The target is a PAS domain-containing protein from Actinomycetota, and the binder is a nanobody, with both chains numbered sequentially from the first residue shown.

Target sequence: MAQNGQQPLPLIMMRELADNVATPLFLVDREGVLVYYNEAAEVLLGLRFVDAGSLTADQWSERWAAEDVEGNPLPNDQRPIAVAMRERRPTHRPMNLLNGDGSKRTIEVTAFPLLARADEVVGAVAIFWEHAGAG
Starting nanobody: QVKLQESGGGLVQPGESLTLSCAVSVRDGKVIVMGWYRQAPGKQREMVASITLAGETDYLDSVKGRFTVSRDNTKNTVKLQMNSLKPEDTAIYYCNARILRDDRYKWYWGQGTQVTVSS

Here is the predicted structure of the unmutated complex.
Amino acid sequence: MAQNGQQPLPLIMMRELADNVATPLFLVDREGVLVYYNEAAEVLLGLRFVDAGSLTADQWSERWAAEDVEGNPLPNDQRPIAVAMRERRPTHRPMNLLNGDGSKRTIEVTAFPLLARADEVVGAVAIFWEHAGAG
Amino acid sequence: QVKLQESGGGLVQPGESLTLSCAVSVRDGKVIVMGWYRQAPGKQREMVASITLAGETDYLDSVKGRFTVSRDNTKNTVKLQMNSLKPEDTAIYYCNARILRDDRYKWYWGQGTQVTVSS
């Protein structure tokens, strides 16, 4: 069990929650490093978390490329997780996700920061699901 | 080590047709998505058409039914057949490829080819 670095309580609790929900959930720490995603997210991402492991923000952003719904590149700083962390509030948008196997899916993403005392950002969560049409 | 070579632009009259072509040369990688983007003076770049390795296509609404994208997976070439051209289709057209190498996507762009539809 990895306990090094003393994970903040909200991250620990969110990781536990992710295992108990059927909704795709993707969790990063305060640096944007991938901490976990659940089995429901594995279906949409096309890769088991045990095979992906921990990835930096640049690494997972390149692994699962993002586009806006018009097909233009979505810059990393405009991805919902990044916006939520920077603005310290929930955000939502549709986007296209290009998986490592080459499949493209239109998803709805809600992201929110994980806050500790004094509104310190300790991580962020994306909850996402597949959408059948343009939003 | 990635090269995109575009051809086929030019000047045409309204209602005429053009075919754009782009060859993608890559040593170590898989060309997953190929497509065409365009940019008119003073406007933002927009996606015109894309096609995945499996043949799934996507089009800008204003060109649906007039433009057709296709690819040859053995030569890594993508073509855009542009029919019923209108003055509003005037733009620089850029070939684009999304190439997967070492489990990472990179976006690659051609130099652009001018399409002018006289008004």

Every structure and every binding effect described here is computed, not measured in a laboratory.

What happens when S50→D places a negative charge in CDR2 of the starting nanobody? The modelled interaction gets stronger, so D50 is carried forward. S50 hardly reaches the target's K104, whereas D50 forms a salt bridge with it. The likely reason is this pairing of opposite charges, although D50 also sits near the target's E67, which is negative too. Nearby, the binder's L53 and A54 gain contacts with the target's G102.

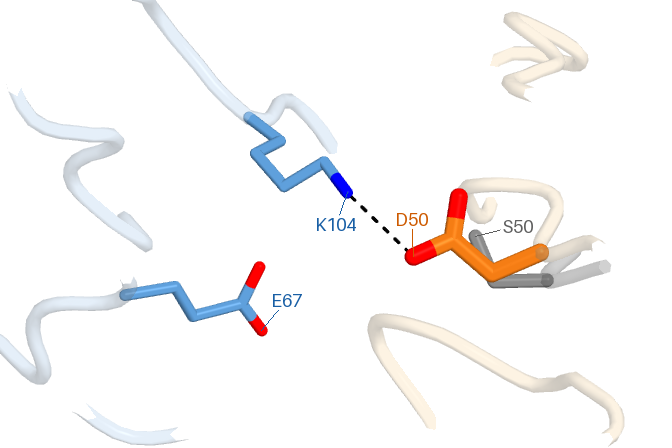
S50→D, with the old side chain in gray, the new one in orange and the target's E67 and K104 in blue. Only one of the repeated predictions is pictured each time, with dashes for its possible hydrogen bonds; the text goes by what most predictions agree on, which may be fewer bonds.

Does it matter which positive side chain sits at position 106 in CDR3, if K106→R is the mutation? The predicted effect is close to nil, and K106 stays. K106 has no steady contact in this model, while R106 forms a salt bridge with the target's E62. Elsewhere, D103 loses its salt bridge with the target's R63, and W107 loses its packing on A65 and L98. These losses may offset the new charge pair.

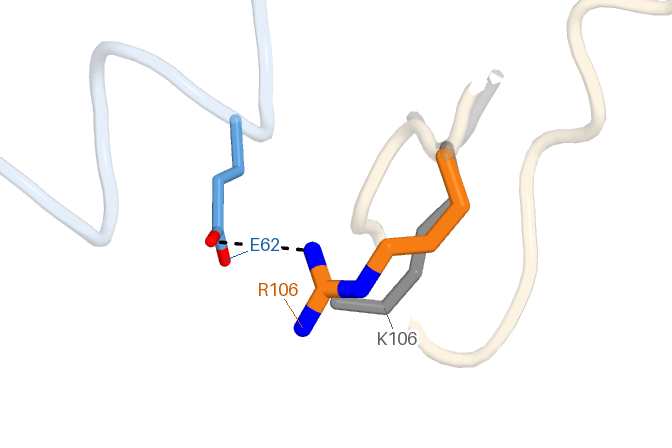
K106→R, shown with the target's E62.

Can the CDR3 loop take a proline two residues earlier, through R104→P? This design is predicted to bind much worse, and R104 is kept. R104 packs against the target's E62 and forms a salt bridge with it. For P104 the model finds no reliable placement, so there are no new contacts to read. Proline is rigid and carries no charge, and its rigidity may not suit this loop.

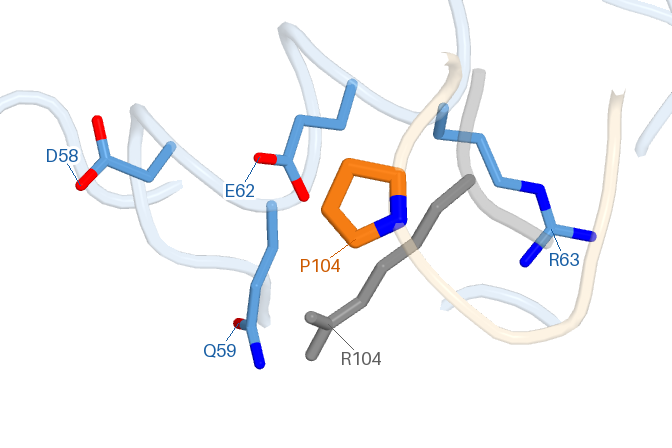
R104→P, with the variant laid onto the earlier design's pose, near the target's D58, Q59, E62 and R63.

How does the nanobody respond to two histidines at once, I32→H in CDR1 and W107→H in CDR3? It is far less likely to bind, by the model, and both mutations are dropped. I32 packs on the target's G100 and G102, and W107 covers A65, E67, P73 and L98. Neither histidine is placed with confidence. Histidine is more polar than isoleucine and smaller than tryptophan, so lost packing is a plausible cause, but the pair can't be separated.

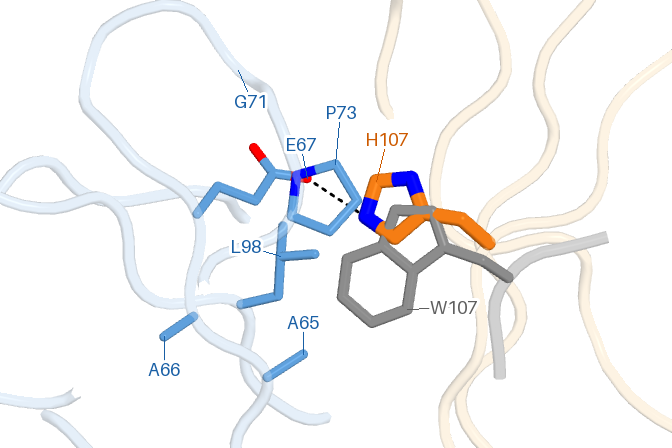
W107→H, shown with the target's A65, A66, E67, G71, P73 and L98.

What if two CDR3 residues change to close relatives, R98→K and Y105→W? The result is expected to be a weaker binder, and the best design so far is unchanged. K98 keeps the salt bridge with the target's E67 but loses the packing on L98. W105 keeps much of the tyrosine's role, including the backbone pairing with E62, and swaps packing on N99 for packing on G102. Further off, K30 and L53 lose contacts with G100 and G102. Lysine's slimmer end may cover L98 less well, though either mutation could be responsible.

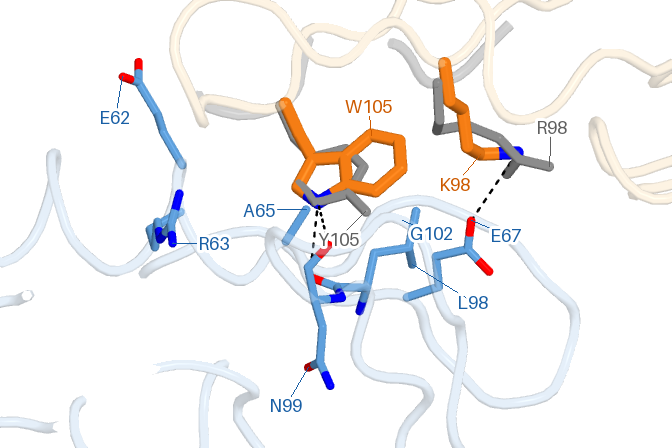
Y105→W and R98→K, shown with the target's E62, R63, A65, E67, L98, N99 and G102.

Would rings serve better in CDR3, with R98→H and D103→Y? The predicted effect is strongly negative, so neither is kept. R98 has a salt bridge with the target's E67 and packs on L98, while D103 packs on R63 and pairs with its charge. Neither replacement gets a dependable position. Tyrosine can't supply the negative charge that D103 offers R63, which may contribute, but the two mutations are not tested apart.

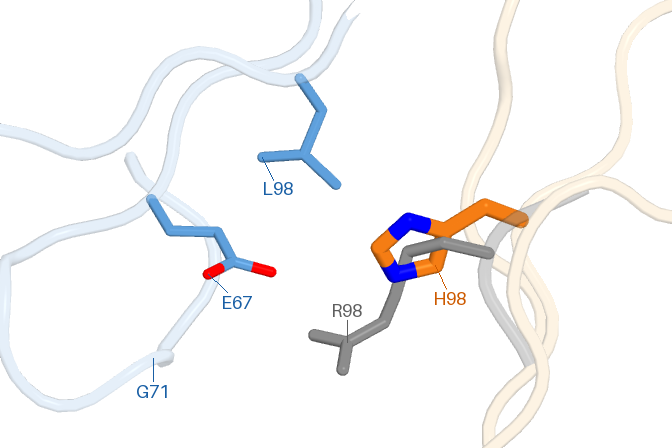
R98→H, shown with the target's E67, G71 and L98.

And if position 98 gives up charge altogether, through R98→L alone? The modelled interaction gets stronger, and L98 joins the best design so far. The arginine's salt bridge with the target's E67 disappears, but so does its crowding against the positive K104. The binder's L98 packs on the target's A65 and its own L98. An apolar side chain probably suits these apolar neighbors better. There are side effects too: K30, I32 and L53 lose contacts, while Y37, T52 and K106 gain packing.

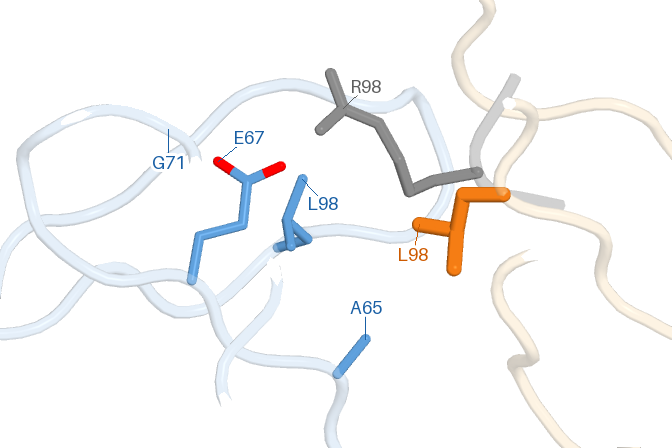
R98→L, shown with the target's A65, E67, G71 and L98.

What do a longer polar side chain in CDR2 and a large aromatic one in CDR3 bring, as T52→Q and D103→W? This design is predicted to bind much worse and is set aside. Q52 actually extends its packing from the target's G102 to S103, and W103 touches R63 only lightly, much as D103 does. The clearest loss is K106's salt bridge with E62. A bulky W103 might disturb the loop around it, but the contacts don't fully explain so large a drop.

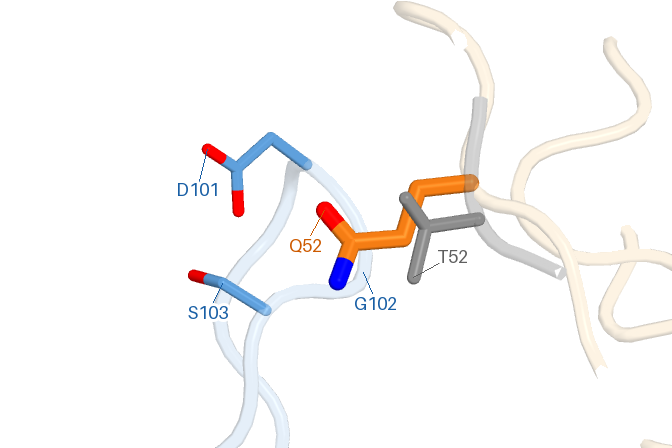
T52→Q, shown with the target's D101, G102 and S103.

Is there room for a bigger apolar group at position 98, tried as L98→F together with D103→E? By the model, this version is much less likely to bind, and L98 and D103 remain. The binder's L98 packs on the target's A65 and L98, while D103 only grazes E62 and R63. Neither new side chain is placed reliably. Phenylalanine may be too large for the spot leucine fills, yet the longer acid at 103 could also be to blame.

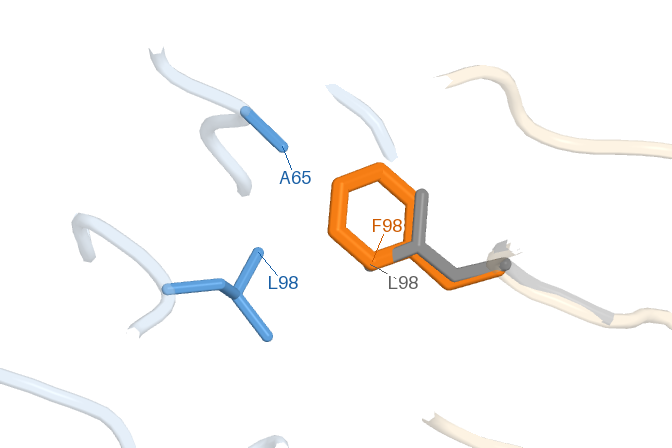
L98→F, with the variant laid onto the earlier design's pose, near the target's A65 and L98.

What does a second look at K106→R show when V33→K in CDR1 comes with it? The pair is expected to be a stronger binder, and both mutations are carried forward. V33 hardly touches the target, but K33 forms a salt bridge with E67, hydrogen-bonds to the backbone of G71 and packs on L98, despite lying near the positive K104. R106 keeps the packing and salt bridge that K106 has with E62. The new charge pair with E67 is a likely source of the gain, though the pair is scored together.

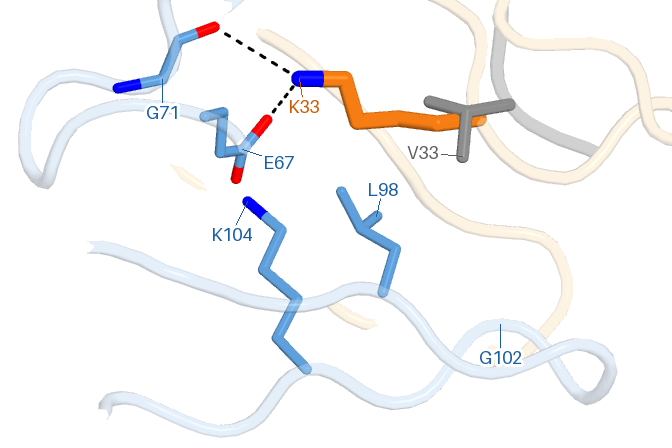
V33→K, shown with the target's E67, G71, L98, G102 and K104.

Could T52→L improve CDR2 if D28→G loosens CDR1 at the same time? The predicted effect is strongly negative, and both are rejected. T52 hydrogen-bonds to the backbone of the target's G102 and packs on it. In the new model the whole binder sits differently, and L52 packs on E62 and R63 instead. Position 28 has no steady contact before or after. Glycine's flexibility might upset CDR1, but the contacts can't say which mutation shifts the pose.

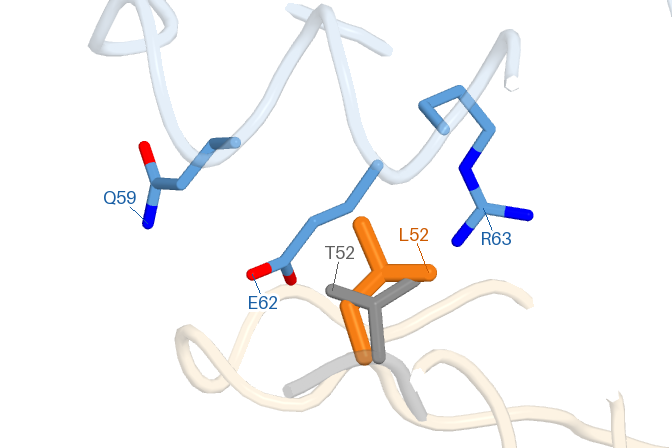
T52→L, with the old binder laid onto the new pose, near the target's Q59, E62 and R63.

Does T52→L fare any differently beside another glycine, D102→G in CDR3? This design is predicted to bind better, and both mutations enter the best design so far. L52 gives up the threonine's hydrogen bond but packs on the target's G102, S103 and K104, and A54 gains a backbone pairing with G102. Leucine's larger apolar surface plausibly helps. Position 102 has no steady contact either way, so any share it has in the gain stays unclear.

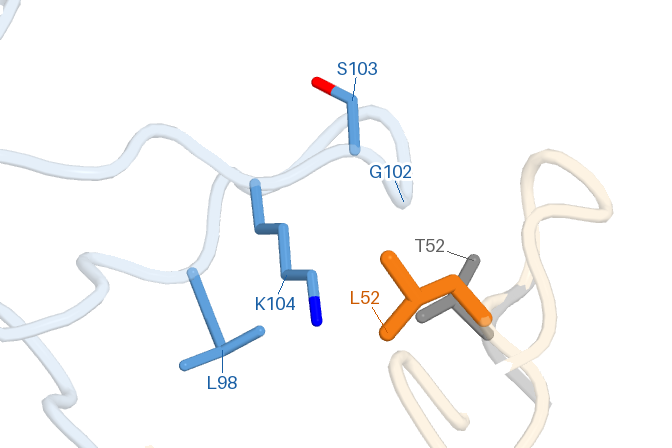
T52→L, shown with the target's L98, G102, S103 and K104.

Is the charge at position 106 needed, or will the polar but neutral side chain of R106→Q do? The modelled interaction gets much weaker, and R106 stays. R106 packs on the target's E62 and forms a salt bridge with it, while Q106 has no dependable placement. Glutamine carries no charge to pair with the glutamate, which is the simplest explanation.

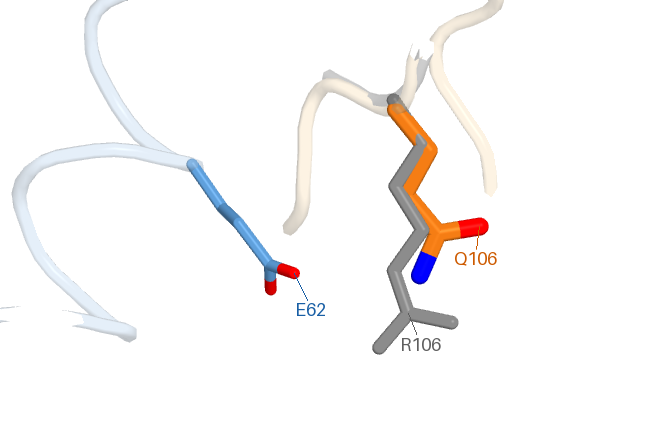
R106→Q, with the variant laid onto the earlier design's pose, near the target's E62.

How does CDR3 cope with L98→P and R106→W together? It is predicted to bind far worse, so both are discarded. P98 still packs on the target's L98 but no longer on A65. W106 packs on E62 without the salt bridge, and D58's salt bridge with K104 is lost as well. Losing charge pairs is a reasonable suspect, but the two mutations can't be told apart.

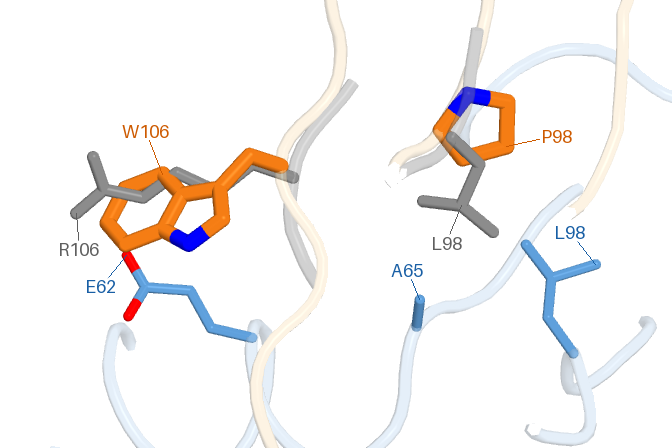
L98→P and R106→W, shown with the target's E62, A65 and L98.

What if CDR2 takes an acid and CDR3 a larger ring, as L52→D and Y105→W? By the model, this design is much less likely to bind, and the best design so far stands. L52 packs on the target's G102, S103 and K104. Y105 packs on E62, R63 and A65, pairs with E62 through the backbone and hydrogen-bonds to the backbone of G100. Neither new residue is placed with confidence. Aspartate lacks leucine's apolar surface, which may matter, but W105 could share the blame.

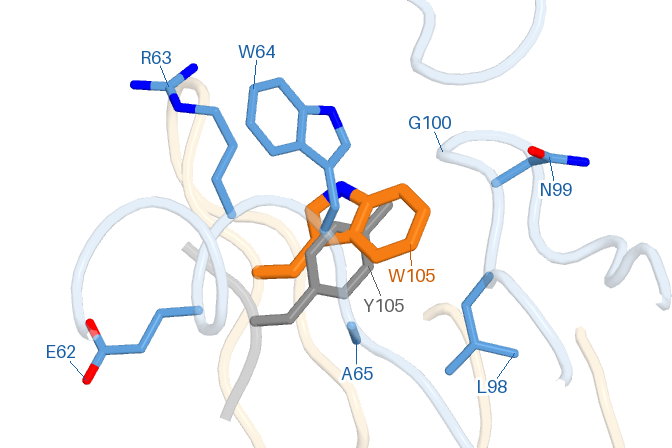
Y105→W, shown with the target's E62, R63, W64, A65, L98, N99 and G100.

Can a smaller ring stand in for the long charged side chain at position 104, through R104→H? The predicted binding barely moves, and R104 is retained. H104 still packs on the target's E62 but lacks the arginine's salt bridge. That charge pair may therefore add little here, perhaps because R106 also pairs with E62.

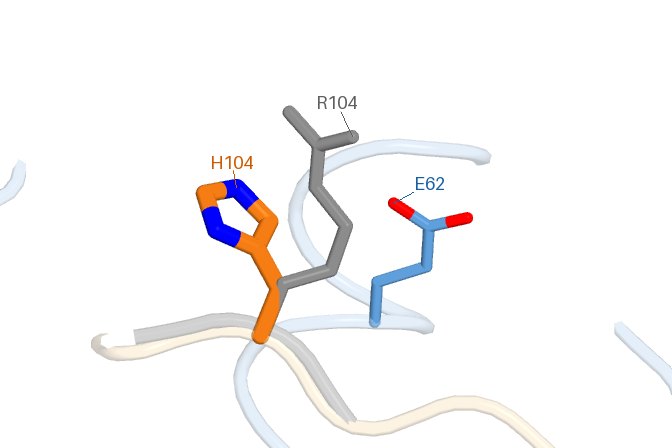
R104→H, shown with the target's E62.

Does one added hydroxyl matter in CDR2, where A54→S is the only mutation? The modelled interaction becomes much weaker, and A54 is kept. A54 packs on the target's G102 and pairs with it backbone to backbone. With S54 the binder settles in a different pose, where the backbone of S54 hydrogen-bonds to E62 instead. Serine is slightly larger and more polar, which may not suit this close contact, though so small a change hardly explains so large a shift.

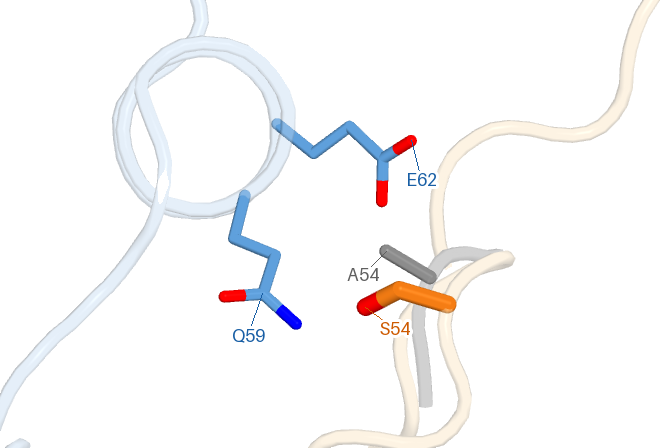
A54→S, with the old binder laid onto the new pose, near the target's Q59 and E62.

Which design is best overall? It is the one carrying S50→D, R98→L, V33→K, K106→R, T52→L and D102→G, and it is predicted to bind far better than the starting nanobody.

Best nanobody: QVKLQESGGGLVQPGESLTLSCAVSVRDGKVIKMGWYRQAPGKQREMVADILLAGETDYLDSVKGRFTVSRDNTKNTVKLQMNSLKPEDTAIYYCNALILRGDRYRWYWGQGTQVTVSS

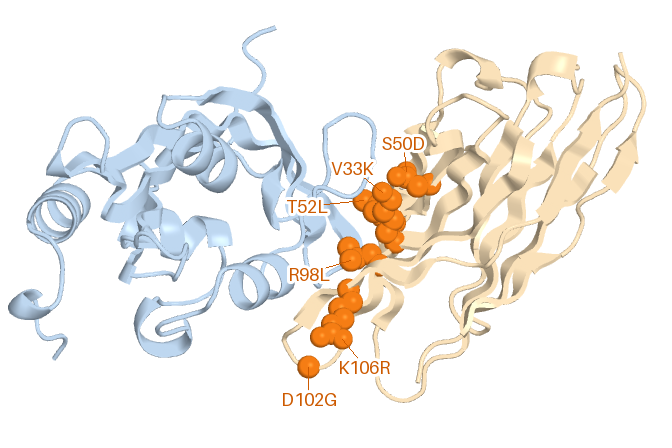
The whole final complex, with the target in pale blue, the binder in pale orange and the side chains that differ from the start as orange spheres.

So what does this target want from a binder? The predictions favor a positive side chain at position 106 to pair with the target's E62: lysine and arginine both serve, while neutral glutamine alone is costly. Position 104 touches the same glutamate but tolerates histidine; proline is what to avoid.

Position 98 favors leucine, set against the target's A65 and L98. Lysine, histidine, phenylalanine and proline all do worse there, though each is tried with a second mutation. At position 33, lysine suits E67 and the backbone of G71, a lesson that rests on a paired trial.

Along G102 to K104, the predictions favor an apolar L52 and a small A54. L52 succeeds in one pairing and fails in another, so its benefit depends on its surroundings. D50 helps when introduced, but its salt bridge with K104 is absent from the final model, where D58 holds that lysine.

Y105 and W107 are best left alone, since every design that changes them is predicted to be worse, always with a partner mutation. The same caution covers D103, where tyrosine, tryptophan and glutamate all appear in failing pairs.